Editing a nanobody against a Pseudomonadota toxin

Target, a toxin from Pseudomonadota (possibly one domain of it): MLKIHTQALAKQDLKNIWLYSFNNWGEVQADRYFDELNAAFALIAENPELGFACDYIREGYRQFHINRHLVFYRVTATKIHIVRVLHDSMNYTAHL

Starting nanobody, numbered sequentially along the chain: EVQLVESGGGLVQPGGSLTLSCAASGSIEEVVFEAWYRQAPGKKRELVAGISREGDTLYMDSVKGRFTISRDNAKNSVYLQMNSLRAEDTAVYYCAAVAVKGGSYEGSKFYWGQGTLVTVSS

A model of the two together, with the target as the first chain:
């Protein structure tokens, strides 16, 4: 399996998701939501072609929908780069 | 530890149907995603369908509209209903469970069943 590299903006996205979930539903639910996001990363690492190709946004980008978020990533010869993790209601083009 | 036991494979004619079952036991509270994979002779194992703890489903394009994944929480079981089967669906089908530990994907673990053979042939 290729290793996952989470880019700086995606790390901030993940932090913000956890804080939002914690503030609205508490630590248990925030942790459960994060478990699902981490499972999505594991699924992508197992099968990098899992996500829908979205070259129309950026050449080589793929997106994978999990719960209420989209994981945007790209695959190189050596790594899978998690570029952003955006809420499914957001304007993705403005944030990519 | 998670144990997965598949059943329901067999020989079926093109256009036919099969239901695969996967019973899970052990530390199933850690499981956040369950899936069916398949491996045809000479090919890489590929994801066919998956279902999250929250009920979100996904399917590979070639099976959309033909296959349905579902979960029965009372039985700790996941099912794959396969309709309109084609010769290219012939493969060993594996049940998989993804457990997440330590708050990161690096702590995740895949658990695999032993596989059940599906043969689609005249």
């Amino acid at each position: 399996m290729l290793k996952i590299h989470t880019q700086a903006l995606a790390k901030q996205d993940l932090k913000n998701i956890w804080l939002y979930s914690f503030n609205n539903w508490g630590e248990v639910q925030a942790d459960r939501y994060f478990d699902e996001l981490n499972a999505a990363f594991a699924l992508i690492a197992e099968n990098p072609e899992l996500g829908f190709a979205c070259d129309y946004i950026r050449e080589g980008y793929r997106q994978f929908h999990i719960n209420r978020h989209l994981v945007f990533y790209r695959v190189t010869a050596t790594k899978i780069h998690i570029v952003r993790v955006l809420h499914d209601s957001m304007n993705y083009t403005a944030h990519l | 530890e998670v144990q997965l036991v598949e059943s329901g494979g067999g020989l079926v004619q093109p256009g036919g149907s099969l239901t695969l079952s996967c019973a899970a036991s052990g530390s199933i509270e850690e499981v956040v995603f369950e899936a069916w994979y398949r491996q045809a002779p000479g090919k890489k194992r590929e994801l066919v369908a998956g279902i999250s703890r929250e009920g979100d489903t996904l399917y590979m394009d070639s099976v959309k509209g033909r296959f349905t994944i579902s979960r029965d929480n009372a039985k700790n079981s996941v099912y794959l209903q396969m309709n309109s089967l084609r010769a290219e669906d012939t493969a060993v089908y594996y049940c998989a469970a993804v457990a997440v530990k330590g708050g990161s994907y690096e702590g995740s673990k895949f658990y695999w069943g032993q596989g059940t053979l599906v043969t689609v042939s005249s």

Every structure and binding outcome here comes from prediction, and none has been measured.

Q: What does Ser52Thr, in the binder's CDR2 loop, do?

A: The mutant ranks lower than the starting design. Ser52 hydrogen-bonds to the target's Glu36. Threonine keeps the hydroxyl but adds a methyl branch, which may fit poorly here. The mutant has no reliable predicted pose, so that reason remains a guess.

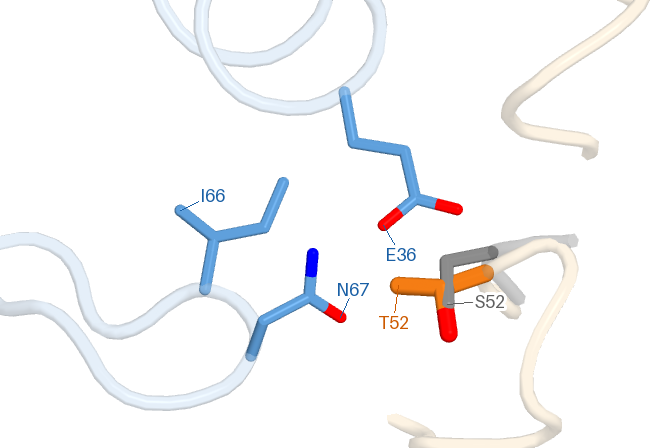
Ser52Thr near the target's Glu36, Ile66 and Asn67, with the old side chain gray, the new one orange and target residues blue. In every panel, a dashed line is a polar contact in that particular model; the text follows the consensus of the predictions, so the two can differ.

Q: How does Glu54His, also in CDR2, fare?

A: Computed binding goes down. Glu54 forms a salt bridge with the target's Arg32, while lying near the like-charged Glu36. A mostly neutral histidine would remove both attraction and repulsion, so the attraction may matter more, though the mutant cannot be placed with confidence.

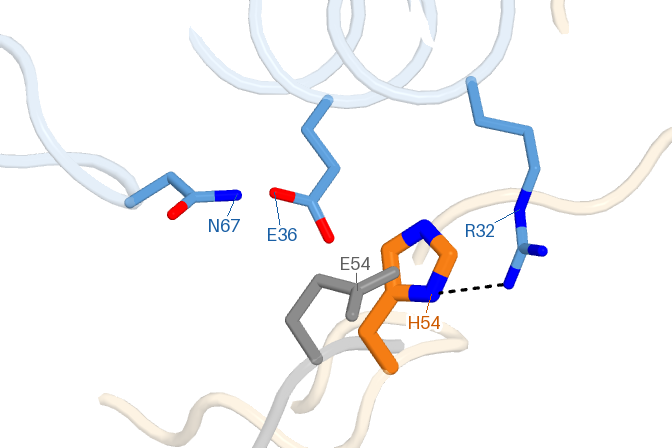
Glu54His beside the target's Arg32, Glu36 and Asn67.

Q: What happens when Ser52Gly in CDR2 is paired with Tyr105Ile in CDR3?

A: This mutant ranks far lower. Tyr105 rests against the target's Ile4, Asn38 and Phe41, hydrogen-bonds to the backbone of Ile4, and bonds to Asn38 through its own backbone. Isoleucine lacks its ring and hydroxyl, while glycine removes the hydroxyl that Ser52 offers the target's Glu36. No dependable pose emerges, and the loss cannot be assigned to either edit.

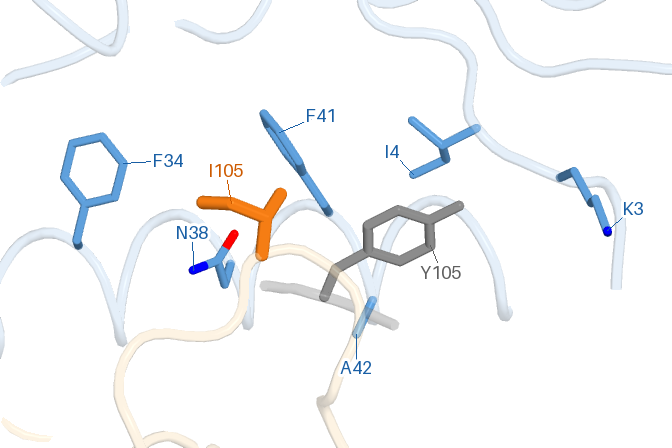
Tyr105Ile, laid onto the earlier design's pose, with the target's Ile4, Asn38 and Phe41.

Q: What is the effect of Phe33His in CDR1?

A: The mutant is inferior by the score. Phe33 lies against the target's Leu43, a hydrophobic residue on a helix. Histidine's polar ring is plausibly a poorer partner for leucine, although its placement is too uncertain to confirm this.

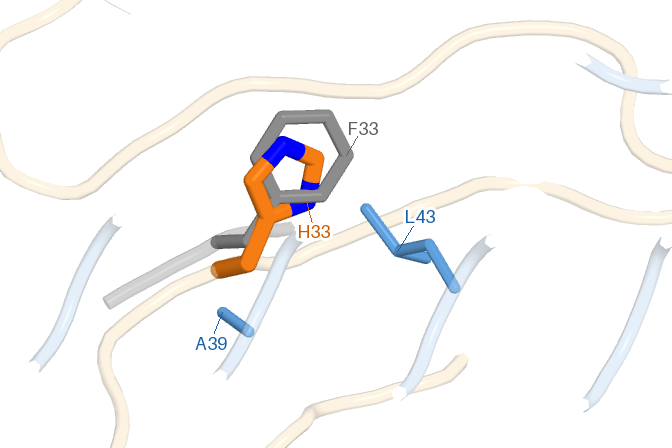
Phe33His next to the target's Ala39 and Leu43.

Q: What does reversing a CDR2 charge with Glu54Arg do?

A: It ranks lower, and its pose is unresolved. Arginine could attract the target's Glu36, but would repel Arg32, the salt-bridge partner of Glu54. Together with the histidine result, this suggests that the starting design benefits from an acid here.

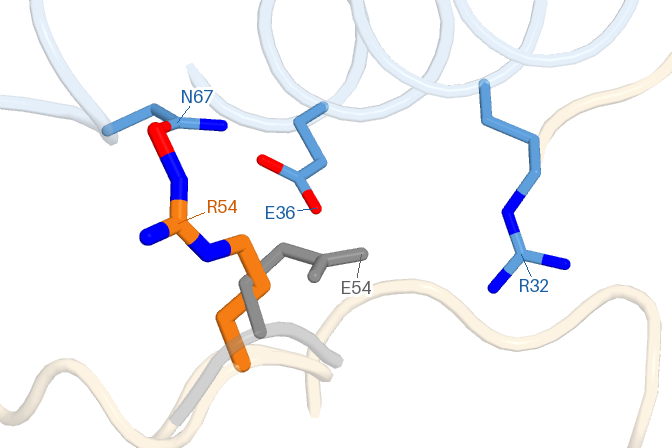
Glu54Arg with the target's Arg32, Glu36 and Asn67.

Q: What about Tyr105Trp in CDR3?

A: It is expected to be a much weaker binder. Tryptophan is aromatic too, but bulkier and without a hydroxyl. Its placement is uncertain, yet the result suggests that the site around the target's Ile4 and Phe41 suits tyrosine's particular shape.

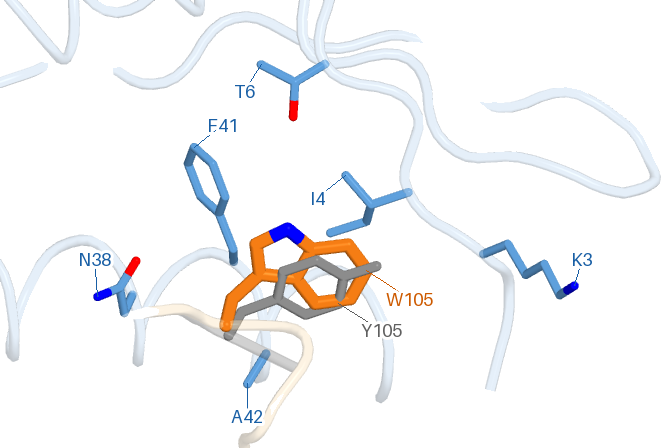
Tyr105Trp among the target's Ile4, Asn38, Phe41 and Ala42.

Q: How do Phe33Ile in CDR1 and Leu58Phe in CDR2 fare together?

A: Computed binding goes up sharply, and this mutant becomes the best design so far. Ile33 keeps the contact with the target's Leu43 and adds Ala39. Where Leu58 meets only the target's Phe64, Phe58 also reaches Leu43 and Leu50. Nearby, the binder's Val32 gains contact with the target's Glu36, and its Leu47 with Asn47. The pair probably covers the hydrophobic patch more fully, but neither edit can take the credit alone. Both are carried forward.

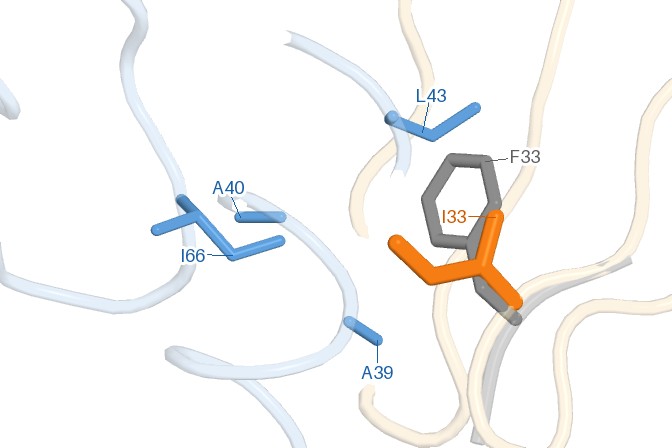
Phe33Ile with the target's Ala39, Ala40, Leu43 and Ile66.

Q: What follows from combining Ile33Leu with Ser52Gly?

A: The mutant ranks lower than the best design so far. Leu33 touches the target's Ala39 and Leu43, as Ile33 does. Ser52 only grazes the target's Glu36 and Ile66, and glycine grazes just Glu36. Elsewhere, the binder's Tyr37 gains contact with Glu46, but its Arg53 loses a salt bridge to Asp35, and its Glu54 loses packing and a backbone hydrogen bond with Glu36. Either edit might be shifting CDR2.

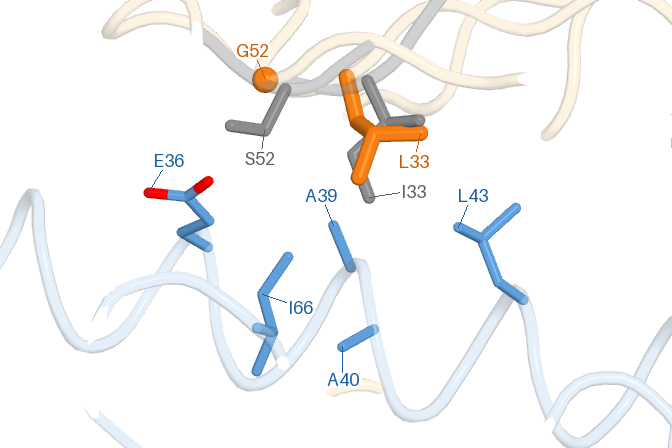
Ile33Leu and Ser52Gly near the target's Glu36, Ala39, Leu43 and Ile66.

Q: What does Ser104Ile in CDR3 do?

A: Computed binding drops steeply. Both side chains merely brush the target's Asn38. However, the neighboring Tyr105 loses its hydrogen bonds to the target's Ile4 and Asn38, and the binder's Glu54 loses its backbone bond to Glu36. A bulky, branched residue may distort the loop, which would explain how a position with so little contact can matter.

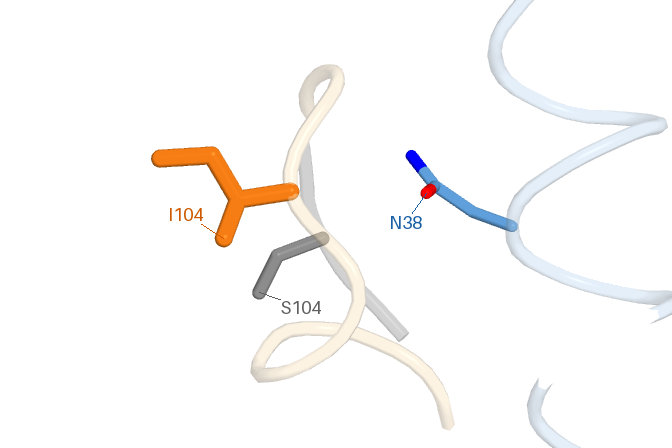
Ser104Ile beside the target's Asn38.

Q: How does Arg53Leu in CDR2 compare?

A: This mutant is expected to be a weaker binder. Arg53 lies against the target's Arg32, despite their like charges, and forms a salt bridge with Asp35. Leucine touches Arg32 and Glu36 and bonds to Glu36 through its backbone, but cannot form the bridge. The binder's framework residue Tyr37 also lets go of the target's Asn47. New CDR2 contacts with the target's Asn67 apparently do not compensate.

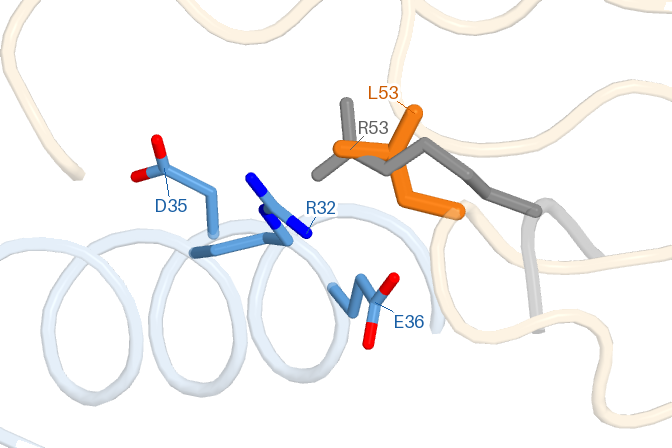
Arg53Leu with the target's Arg32, Asp35 and Glu36.

Q: What about a small polar residue there, with Arg53Ser?

A: It ranks lower. Serine hydrogen-bonds to the target's Glu36 but gives up arginine's contacts with Arg32 and Asp35. The CDR1 backbone gains bonds to the target's Arg32, while the binder's Val32, Tyr37 and Glu54 each lose an interaction. Serine may be too short to cover this part of the helix.

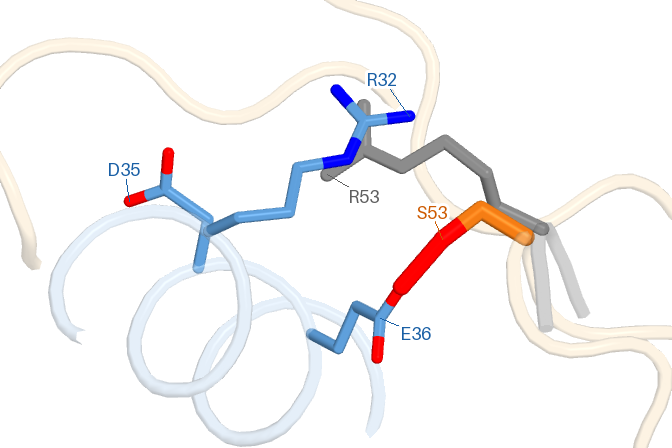
Arg53Ser near the target's Arg32, Asp35 and Glu36.

Q: What happens when Arg53Glu reverses the charge?

A: Computed binding goes down. Glutamate stays against the target's Arg32 and turns the repulsion into a salt bridge, at the cost of the bridge to Asp35. The target's acidic Asp35 and Glu36 are both nearby, so another negative charge may be unwelcome overall.

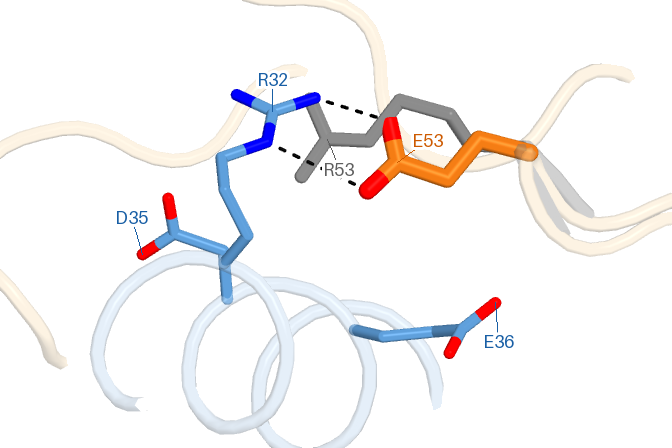
Arg53Glu beside the target's Arg32, Asp35 and Glu36.

Q: How does an aromatic residue fare, with Arg53Tyr?

A: The mutant ranks about level with the best design so far, and Arg53 stays. Tyrosine lies against the target's Arg32 and Glu36, with a backbone bond to Glu36. Elsewhere, the binder's Arg45 gains a salt bridge to Glu46, while its Tyr37 loses Asn47. The bridge to the target's Asp35 thus seems replaceable. Leucine at position 53 makes the same direct contacts yet ranks lower, so a long side chain with a flat end may be what counts.

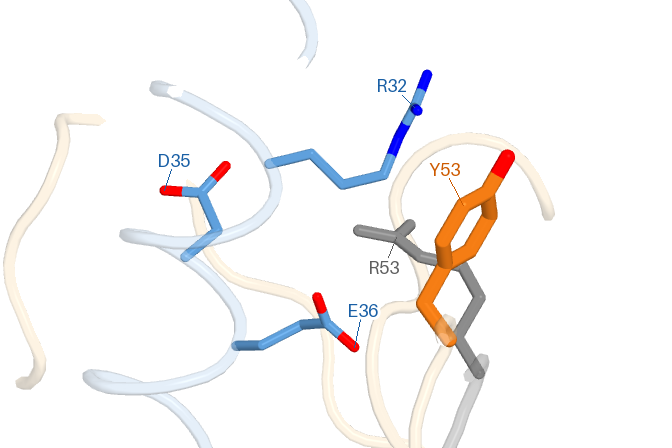
Arg53Tyr next to the target's Arg32, Asp35 and Glu36.

Q: What does Ile33Leu do on its own?

A: By the score, it is far inferior. Leucine still meets the target's Ala39 and Leu43, but the binder's Val32 loses Ala39, its Arg53 loses the bridge to Asp35, and its Glu54 loses the backbone bond to Glu36. Some framework contacts are gained. Isoleucine's branch near the backbone may seat the surrounding loops better. The loss is milder when Ser52Gly accompanies this edit, which points to leucine as the main liability in that pair.

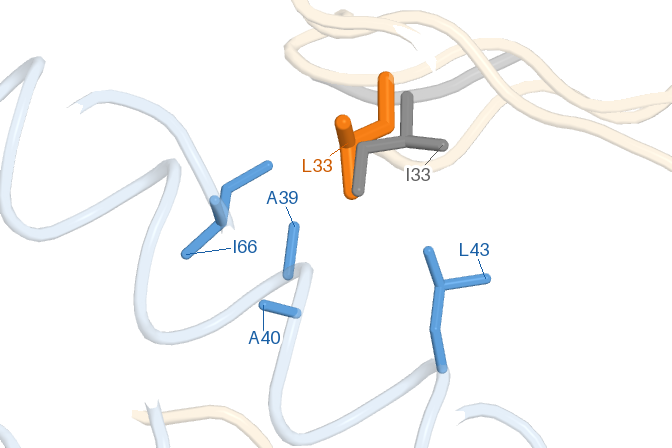
Ile33Leu with the target's Ala39, Ala40, Leu43 and Ile66.

Q: What is the effect of Gly103His in CDR3?

A: The mutant ranks higher, and His103 is carried forward. Glycine offers only a backbone hydrogen bond to the target's Asn38. Histidine keeps it and reaches Asp31 and Asp35, touching and hydrogen-bonding to both. A hydrogen-bond donor suits these acids, and the gain apparently outweighs the loss of the bonds from the binder's Glu54 and Tyr105 to the target's Glu36 and Ile4, respectively.

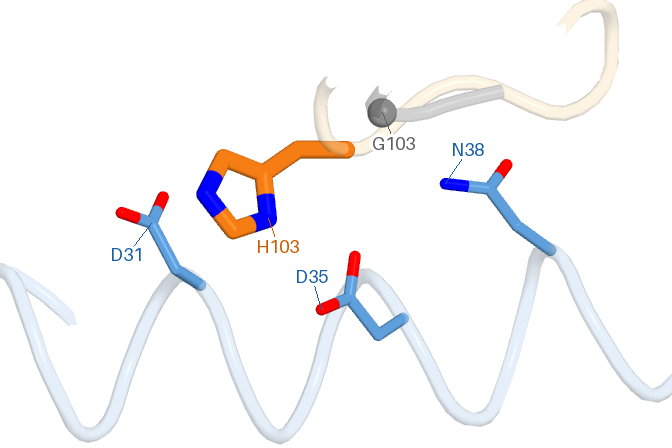
Gly103His near the target's Asp31, Asp35 and Asn38.

Q: What does Phe58Glu in CDR2 do?

A: Computed binding goes down by a large margin. In the best design so far, Phe58 sits against the target's Leu43 and Phe64. Glutamate retains only Phe64, and the binder's Tyr105 loses its backbone bond to Asn38. Placing a charge on a hydrophobic patch is probably costly, because it must shed water without gaining a polar partner.

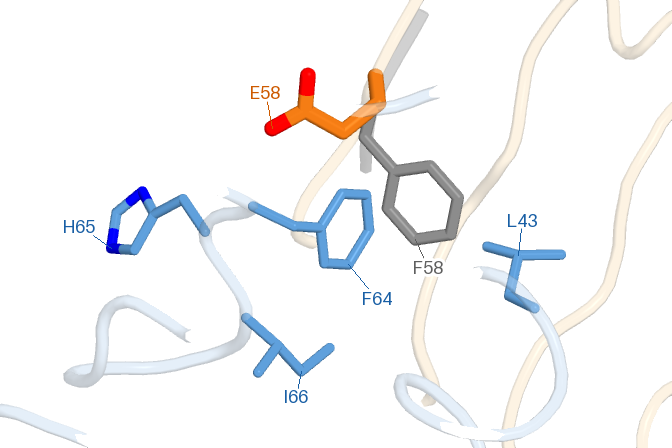
Phe58Glu beside the target's Leu43, Phe64, His65 and Ile66.

Q: How does Val32Ser in CDR1 fare?

A: It is expected to be a stronger binder, and the edit is kept. Val32 touches the target's Asp35, Glu36 and Ala39, whereas serine touches only Glu36. Other binder residues gain, however: Ile33 reaches the target's Ala40, Ser52 hydrogen-bonds to Asn67, and Arg53 meets Glu36. A smaller, polar side chain may suit this acidic stretch and let the loops settle closer.

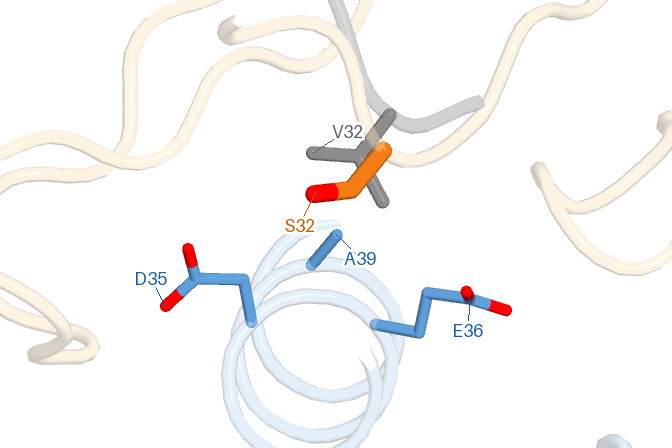
Val32Ser with the target's Asp35, Glu36 and Ala39.

Q: What about Glu106Asp in CDR3?

A: Computed binding is essentially unchanged, and Glu106 stays. Neither residue makes a lasting contact with the target, so shortening the side chain while keeping its charge probably leaves the interface undisturbed.

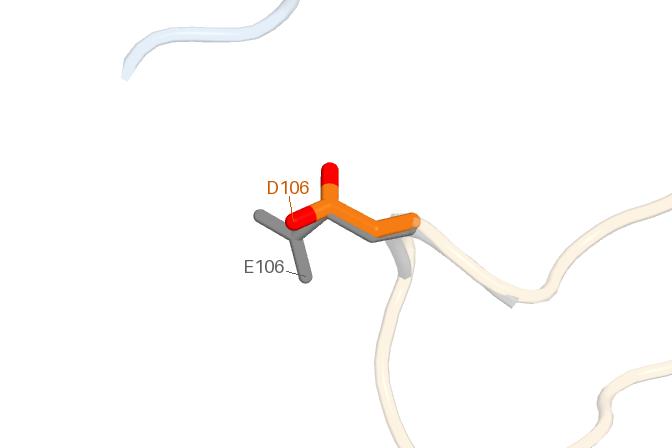
Glu106Asp, with no target residue close enough to be drawn.

The best design overall carries Val32Ser, Phe33Ile, Leu58Phe and Gly103His. It ranks far higher than the start, and its interface is predicted with confidence.

Final nanobody: EVQLVESGGGLVQPGGSLTLSCAASGSIEEVSIEAWYRQAPGKKRELVAGISREGDTFYMDSVKGRFTISRDNAKNSVYLQMNSLRAEDTAVYYCAAVAVKGHSYEGSKFYWGQGTLVTVSS

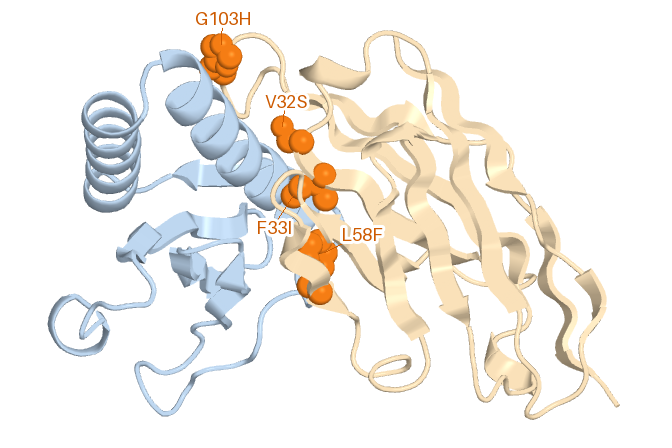
The whole final complex, with the target pale blue, the binder pale orange and the side chains that differ from the start as orange spheres.

The predictions favor a binder that covers the target's Ala39, Ala40, Leu43, Leu50 and Phe64 with well-fitted hydrophobic side chains. Isoleucine at binder position 33 and phenylalanine at 58 do this together, supported by the binder's Leu47, Met60, Val98 and Phe110. Tyrosine is preferred at 105, against the target's Ile4 and Phe41.

Along the charged stretch of the target's helix, from Asp31 to Glu36, the predictions favor histidine at binder position 103, small serines at 32 and 52, and a long arginine or tyrosine at 53. Glutamate is preferred at 54, at least in the starting design. They argue against leucine or histidine at 33, threonine at 52, leucine, serine or glutamate at 53, histidine or arginine at 54, an acid at 58, bulky isoleucine at 104 and tryptophan at 105. Shape appears to matter as much as chemical class, since even a swap between isoleucine and leucine can greatly lower computed binding.